The target was a methylated-DNA--protein-cysteine methyltransferase from Nitrospinota, a member of a family that repairs DNA by transferring an unwanted methyl group to one of its own cysteines. The site lay across helices and adjoining loops, where lysine and arginine side chains stood among aromatic rings and exposed backbone.

The target had this sequence: MLIPLERSGSPKKLIYTTFNTPFGKTGVAVTPYGICRVVLSIQNESKFVEALKTTYHSPKKQPRQLIDIEKEFHLYFSGKLKNFSFNPDLRQGTNFQRRVWKKLTFIPFGETRSYQWLAVAIYRPKACRAVGNANGKNPTPIIIPCHRVIQKNGGLGGFTGGTHLKKYLLELEKKSNATFPY

The starting design was a minibinder of 64 residues: MSLEELVEAFKKEKDQDKKHKVMIKLDKEYTLEQGNLSDEELAEVYALMLKGWREYIKYKEEQQ

The two are predicted to dock like this:
């Protein structure tokens, strides 16, 4: 679902839920334009909501409305879902950040790319550090698969929430992809 | 082809393999035109490509 961005005169409505994953409690927030925030391992719900309020008015907890998102996360962590059906809402990013994040969506499940590849893919081959920074500021990890970008030498680089989460996601995707018959 | 022409070709194409080839060209033009487009135009084309990408991936999985 795609709706034009309104910068003034329209309230920002936000609903959210939390649910358990292998990373502990995961928080997900949604606007009418899509998933706008994912925190893979929240400290607690109060901190998650506090962070949302820096951008959005009156976040409302609506687990029932967001049950299908929760179900897809469970399918993903069980290795049974390779593509999410929900769109991200990336309107809070800068133009450069959005360019990087949008390109990430086309990295297939179970594959990885280098930071240099990403810089080249957005036609900014000299901007590898800026690309890495934008990749790390991804507001919706997993939905936008920033974990699929690694260093050319195979090193993980950074990841919001810690590189152990990135390692887990990469291993999950490698294991799940290897079980498909060819 | 212009971005607009690629968008229309993408919407029109029904063959998933041919549609994916159009999407590759669309993605290139989209990436090059980002500074010349409104946020709405960028978001609309992104959503179109994302929908097509997800459809293509399902199509490829069904062939296996």
């Amino acid at each position: 679902m795609l709706i034009p961005l309104e910068r003034s005169g329209s309230p920002k409505k936000l609903i959210y839920t939390t649910f358990n994953t292998p990373f502990g409690k995961t928080g997900v927030a949604v606007t009418p334009y899509g998933i706008c925030r994912v925190v893979l391992s929240i400290q607690n719900e109060s901190k998650f909501v506090e962070a949302l309020k820096t951008t959005y008015h009156s976040p409302k907890k609506q687990p029932r409305q967001l049950i299908d998102i929760e179900k897809e996360f469970h399918l993903y962590f069980s290795g049974k879902l390779k593509n999410f059906s929900f769109n991200p809402d990336l309107r809070q990013g800068t133009n450069f950040q959005r360019r990087v994040w949008k390109k990430l969506t086309f990295i297939p499940f179970g594959e990885t790319r280098s930071y240099q590849w990403l810089a080249v893919a957005i036609y900014r081959p000299k901007a590898c550090r800026a690309v890495g920074n934008a990749n790390g500021k991804n507001p919706t990890p997993i939905i936008i698969p920033c974990h699929r970008v690694i260093q050319k030498n195979g090193g993980l680089g950074g990841f919001t929430g810690g590189t152990h989460l990135k390692k887990y996601l990469l291993e999950l995707e490698k294991k799940s992809n290897a079980t498909f018959p060819y | 082809m212009s971005l607009e022409e690629l968008v229309e070709a993408f919407k029109k194409e029904k063959d998933q393999d041919k549609k994916h080839k159009v999407m590759i060209k669309l993605d290139k033009e989209y990436t090059l035109e980002q500074g010349n487009l409104s946020d709405e135009e960028l978001a609309e084309v992104y959503a179109l490509m994302l929908k097509g990408w997800r459809e293509y991936i399902k199509y490829k999985e069904e062939q296996q």

All structures and binding outcomes described here were predicted by a model, and none was measured.

The binder met the site with its second and third helices. Helix 2 lay against target residues R99, K102, K103, I122 and Y123, while helix 3 ran past R98, T105 and F106 to the target loop spanning N83 to P88. Each step made one mutation in the parent, meaning the best design up to that point, and only improvements were carried forward.

The first step changed L to M at position 32, in helix 2, where the leucine rested against target Y123. The predicted effect was negative, and the variant could not be placed on the target with confidence. A branched leucine may have offered the ring a firmer surface than flexible methionine could.

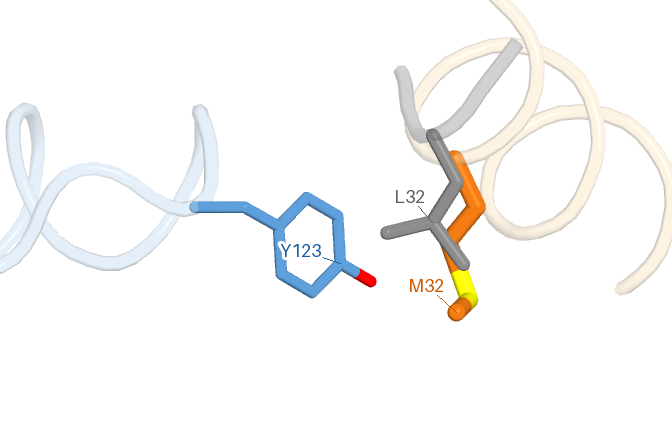
L to M at position 32 is shown beside target Y123, with the old side chain in gray, the new one in orange and the target in blue. Here and below, any dashes link polar atoms that lie close in one sampled model; the text goes by what most predictions agree on, which may be fewer bonds.

Next came T to F at position 31. This helix 2 threonine formed a hydrogen bond with target K103 and lay against I122 and Y123. The mutation had a strongly negative predicted effect, leaving no reliable model of the complex. Phenylalanine removed the hydroxyl and added a large ring, and either change could have spoiled the fit.

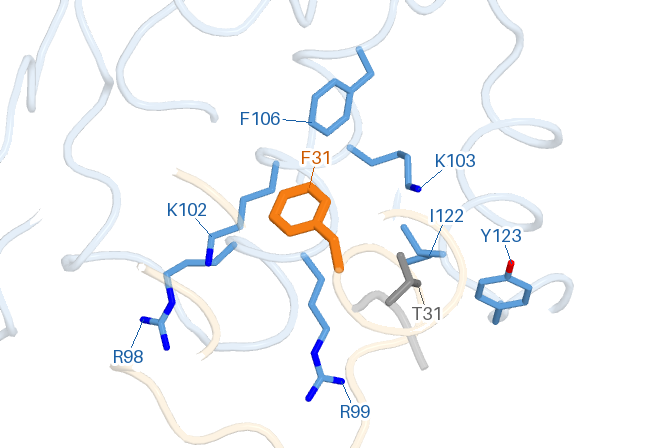
T to F at position 31 is laid onto the parent's pose, among target R98, R99, K102, K103, F106, I122 and Y123.

In helix 3, R to K at position 54 replaced an arginine that touched target S85 and hydrogen-bonded to N87 and the backbone of F84, S85 and F86. The predicted effect was negative. No dependable binding arrangement emerged even though the charge was preserved, which suggested that the loop favored arginine's broad array of hydrogen-bond donors.

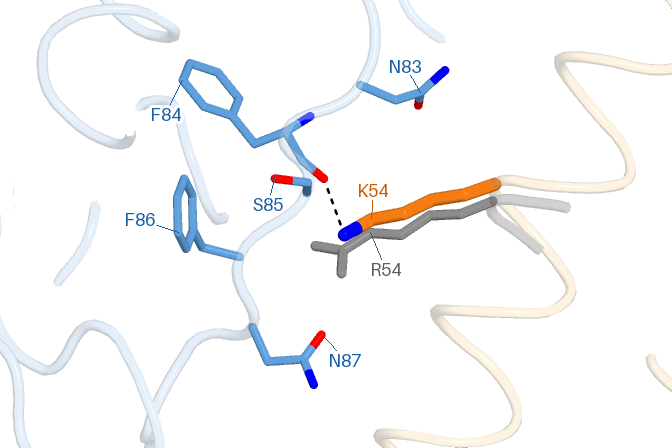
R to K at position 54 appears with target N83, F84, S85, F86 and N87.

The following step exchanged M for L at position 49, where helix 3 leaned on target F106. This proved strongly negative in the prediction, and the binder's placement became uncertain. Both residues are hydrophobic, so shape probably mattered: unbranched methionine can bend along an aromatic ring in ways that leucine cannot.

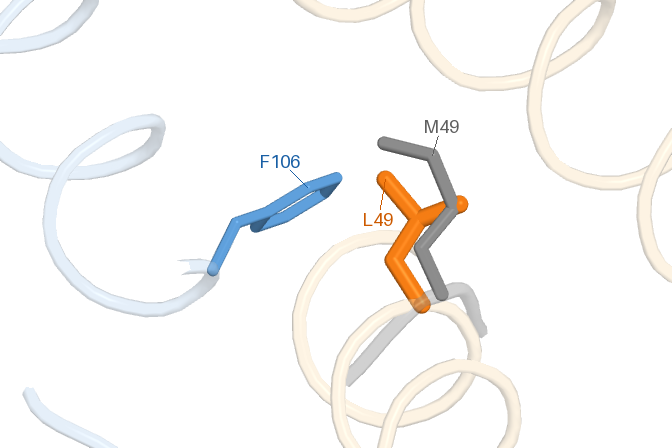
M to L at position 49 is drawn next to target F106.

A to G at position 43 altered a helix 3 residue that had no consistent contact with the target. The predicted effect was negative, with no convincing model of the complex. Contacts did not explain this result, although glycine generally makes a helix less stable than alanine does.

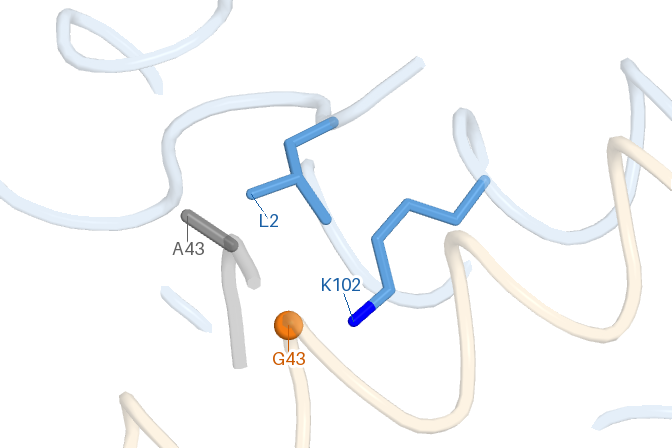
A to G at position 43 is shown with target L2 and K102.

Farther along helix 3, I to L was tried at position 57, where the isoleucine touched target N83. The predicted effect was positive, and the variant became the parent. Leucine touched the same residue, so the contacts offered no clear reason. Its greater preference for helices, or a better-placed branch, may have helped.

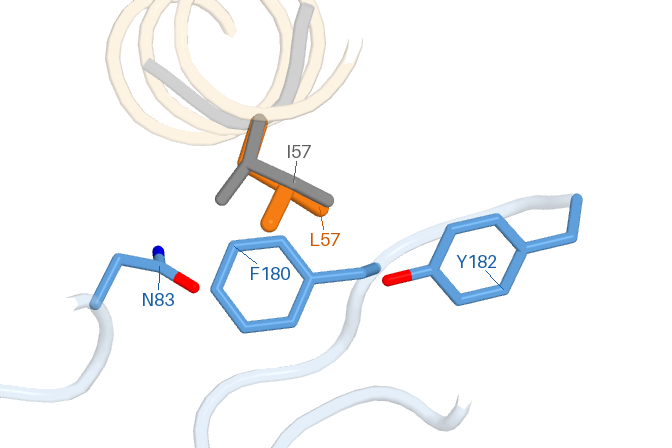
I to L at position 57 appears with target N83, F180 and Y182.

Another step changed T to I at position 31. In the new parent, the threonine sat against target R99, I122 and Y123 and kept its hydrogen bond to K103. The predicted effect was strongly negative, and the binder found no well-defined position. Isoleucine preserves threonine's branching but, like phenylalanine, is larger and lacks a hydroxyl. Together, the two variants pointed to a need for a small polar residue.

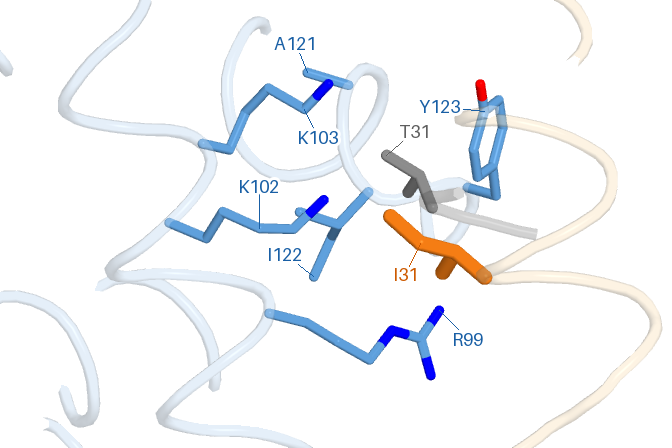
T to I at position 31 is drawn among target R99, K102, K103, A121, I122 and Y123.

K to V at position 60 replaced a lysine near the end of helix 3 that had no lasting target contact. Its predicted effect was negative. Valine made no lasting contact either, although binder Y46 gained one with target F106. The interface did not account for the decline, which may have reflected valine's poorer fit to a helix.

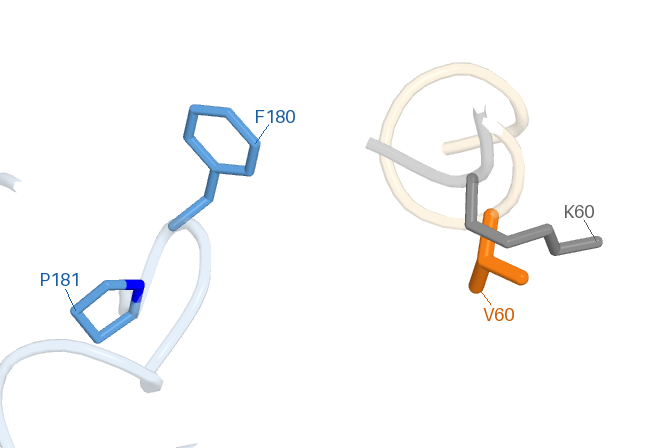
K to V at position 60 is shown with target F180 and P181.

Early in helix 3, L to E at position 42 changed a leucine that only grazed target K102. The mutation had a positive predicted effect and was retained. Glutamate lay against K102 and formed salt bridges with both it and target R98, while binder Y46 picked up a contact with target F106. Pairing an acid with two basic neighbors was the likely benefit.

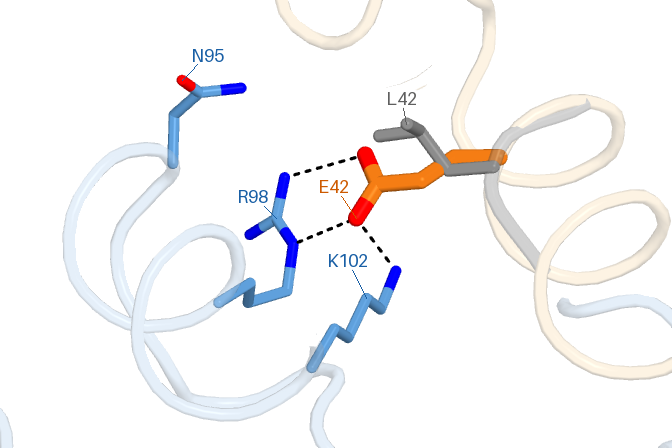
L to E at position 42 appears with target N95, R98 and K102.

M to F at position 23 followed, at a helix 2 residue with no regular partner on the target. The predicted effect was positive, so this variant became the parent. The new ring reached target F106, and probably extended the hydrophobic cluster that binder Y46, M49 and W53 already formed there.

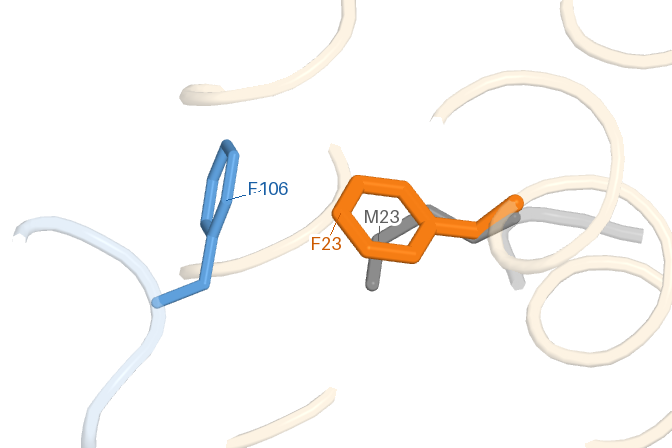
M to F at position 23 is drawn beside target F106.

The next mutation was L to Q at position 50, a helix 3 leucine in contact with target N87. Here the predicted effect was strongly negative. Glutamine touched target F106 and hydrogen-bonded to the backbone of T105, and the binder shifted. Its D27 and the backbone of K28 gained hydrogen bonds to target Y123, and its Y30 met target F106. However, binder F23 left that ring, and binder Q34 lost contacts with target N95 and R99. Accommodating a polar amide may have cost more than the new bonds returned.

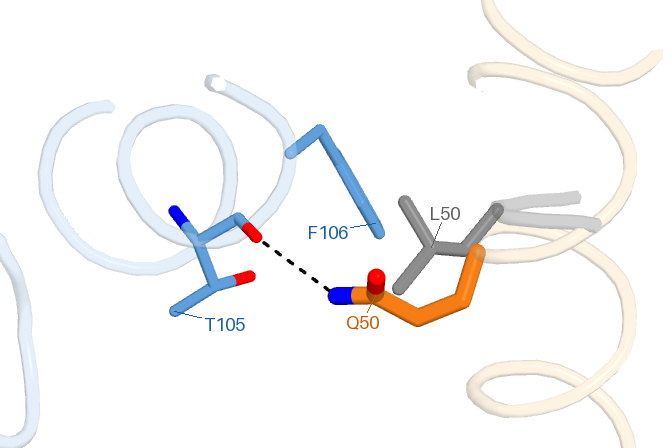
L to Q at position 50 is shown with target T105 and F106, with the parent laid onto the new pose.

W to Y at position 53 exchanged the helix 3 ring that covered target F106 and P108. The predicted effect was about neutral, and the parent stayed. Tyrosine kept the contact with F106 and hydrogen-bonded to its backbone, but no longer reached P108. The added bond plausibly offset the lost packing.

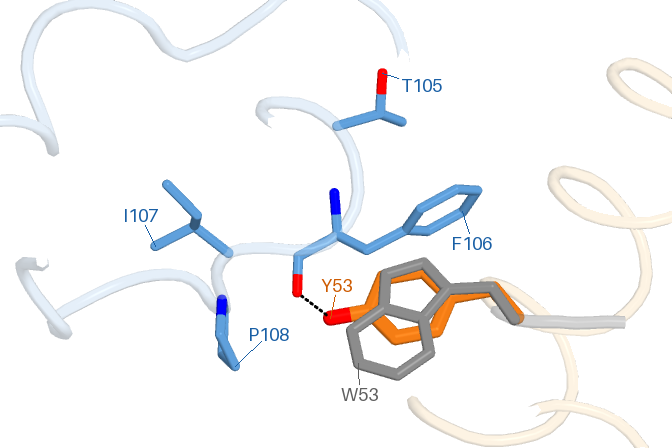
W to Y at position 53 appears with target T105, F106, I107 and P108.

L to D at position 57 replaced a leucine that by then only brushed target N83. The predicted effect was negative. Aspartate formed a salt bridge with target R113 but also approached the like-charged E111. The binder moved, gaining hydrogen bonds to target Y123 and a contact between its Y30 and target F106. Meanwhile, binder F23 and L32 lost their packing, and Y30 lost its hydrogen bond to target K102. Repulsion and displacement probably outweighed the salt bridge.

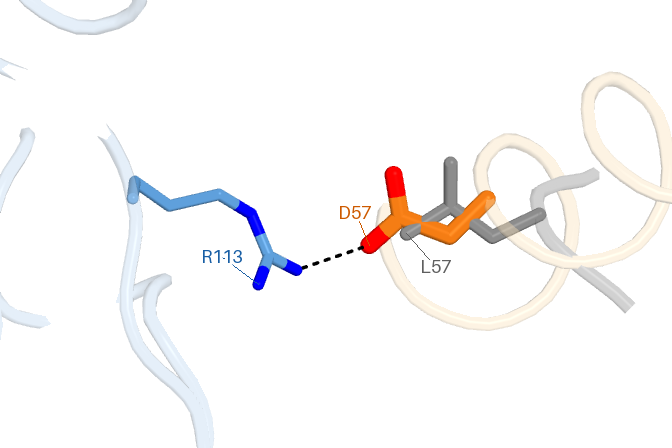
L to D at position 57 is drawn with target R113, with the parent laid onto the new pose.

In helix 2, D to K at position 27 reversed the charge of a residue that formed a salt bridge with target K103. A strongly negative predicted effect followed, and no trustworthy complex was obtained. The likely cause was that an attraction had become a repulsion on an already basic surface.

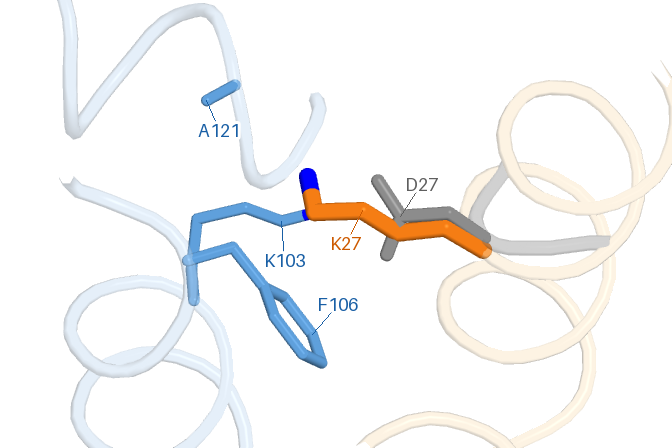
D to K at position 27 is laid onto the parent's pose near target K103, F106 and A121.

L to V was then tried at position 50, where the parent's leucine still touched target N87. The predicted effect was positive, and valine was carried forward. It lay against target T105 and F106. Binder Q34 gained a hydrogen bond to target N95 and binder L57 reached target P108, although binder R54 let go of target S85 and F86. Since glutamine had reached the same two residues as valine, the advantage seemed to lie in a compact, nonpolar side chain.

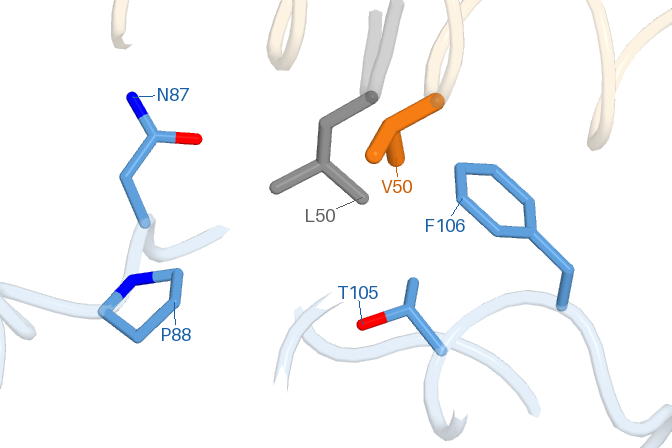
L to V at position 50 is shown with target N87, P88, T105 and F106.

E to K at position 40 changed a helix 3 glutamate that hydrogen-bonded to target Y33. The prediction was essentially unchanged, and glutamate remained in the parent. Lysine found no stable partner, suggesting that the original bond contributed little.

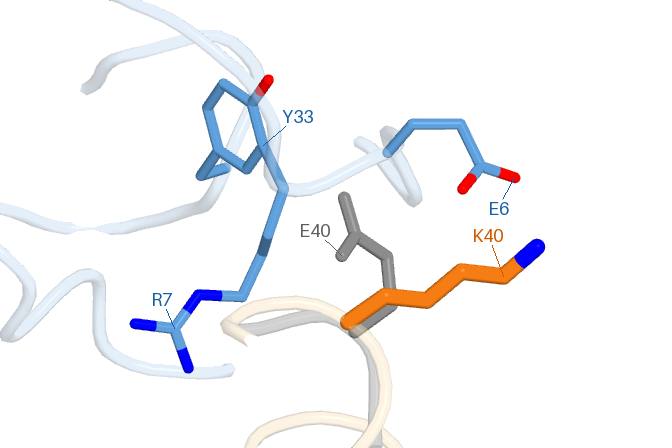
E to K at position 40 appears with target E6, R7 and Y33.

R to E at position 54 replaced an arginine that now touched target N83 and hydrogen-bonded to the backbone of F84. The predicted effect was strongly negative, with no secure placement of the binder. Glutamate cannot donate a hydrogen bond to a backbone carbonyl, which may explain why it was more damaging than lysine had been in an earlier parent.

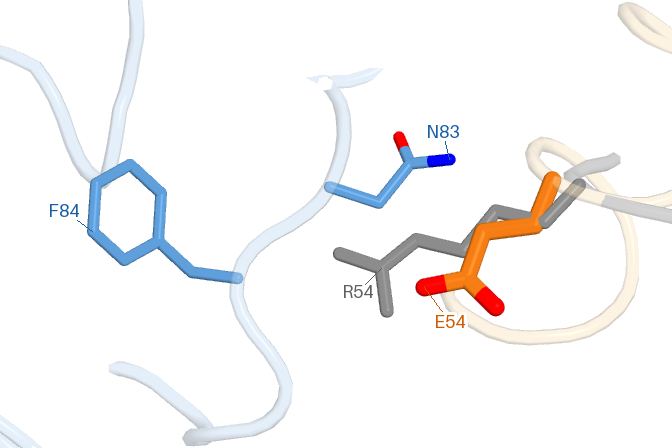
R to E at position 54 is laid onto the parent's pose beside target N83 and F84.

Q to Y at position 34 altered a helix 2 glutamine that lay against target R98 and R99 and hydrogen-bonded to both the side chain and backbone of N95. The mutation was negative in its predicted effect. Tyrosine touched all three residues and target K102, but its hydrogen bonds went to R98 and K102, and binder Y30 lost its packing against that lysine. The wider reach apparently did not replace glutamine's paired bonds to N95.

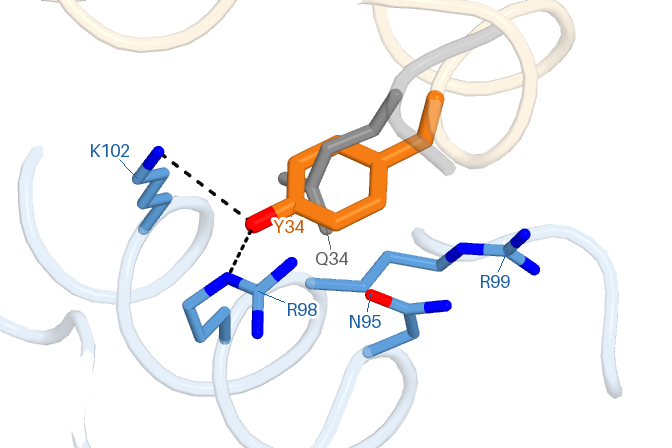
Q to Y at position 34 is drawn with target N95, R98, R99 and K102.

The best design therefore combined M to F at position 23, L to E at position 42, L to V at position 50 and I to L at position 57. Relative to the start, their joint predicted effect was strongly positive, and the interface was modelled with confidence.

Its sequence was: MSLEELVEAFKKEKDQDKKHKVFIKLDKEYTLEQGNLSDEEEAEVYALMVKGWREYLKYKEEQQ

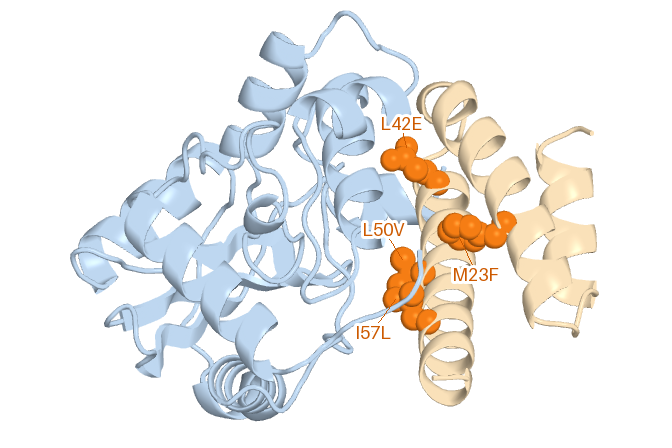
The whole final complex is shown with the target in pale blue, the binder in pale orange and the side chains that differ from the start as orange spheres.

For this target, the predictions favored a hydrophobic cluster around its F106, built from binder F23, Y46, M49, V50 and W53, with L57 on the nearby target P108. Shape mattered within that cluster. Position 23 preferred phenylalanine to methionine, position 49 preferred methionine to leucine, and position 50 did best with compact valine, while position 53 accepted either tryptophan or tyrosine. Beside the cluster, the target's basic R98, K102 and K103 were best met by acids at binder positions 27 and 42.

The favored binder also kept a small hydroxyl-bearing residue at position 31, leucine at 32 against target Y123, glutamine at 34 for target N95, and arginine at 54 for the backbone of the target loop. The predictions argued against larger nonpolar residues at binder position 31, tyrosine at 34, reversed charges at 27 or 54, and polar replacements at 50 or 57. Even without direct contact, the poorer helix formers tried at 43 and 60 were disfavored.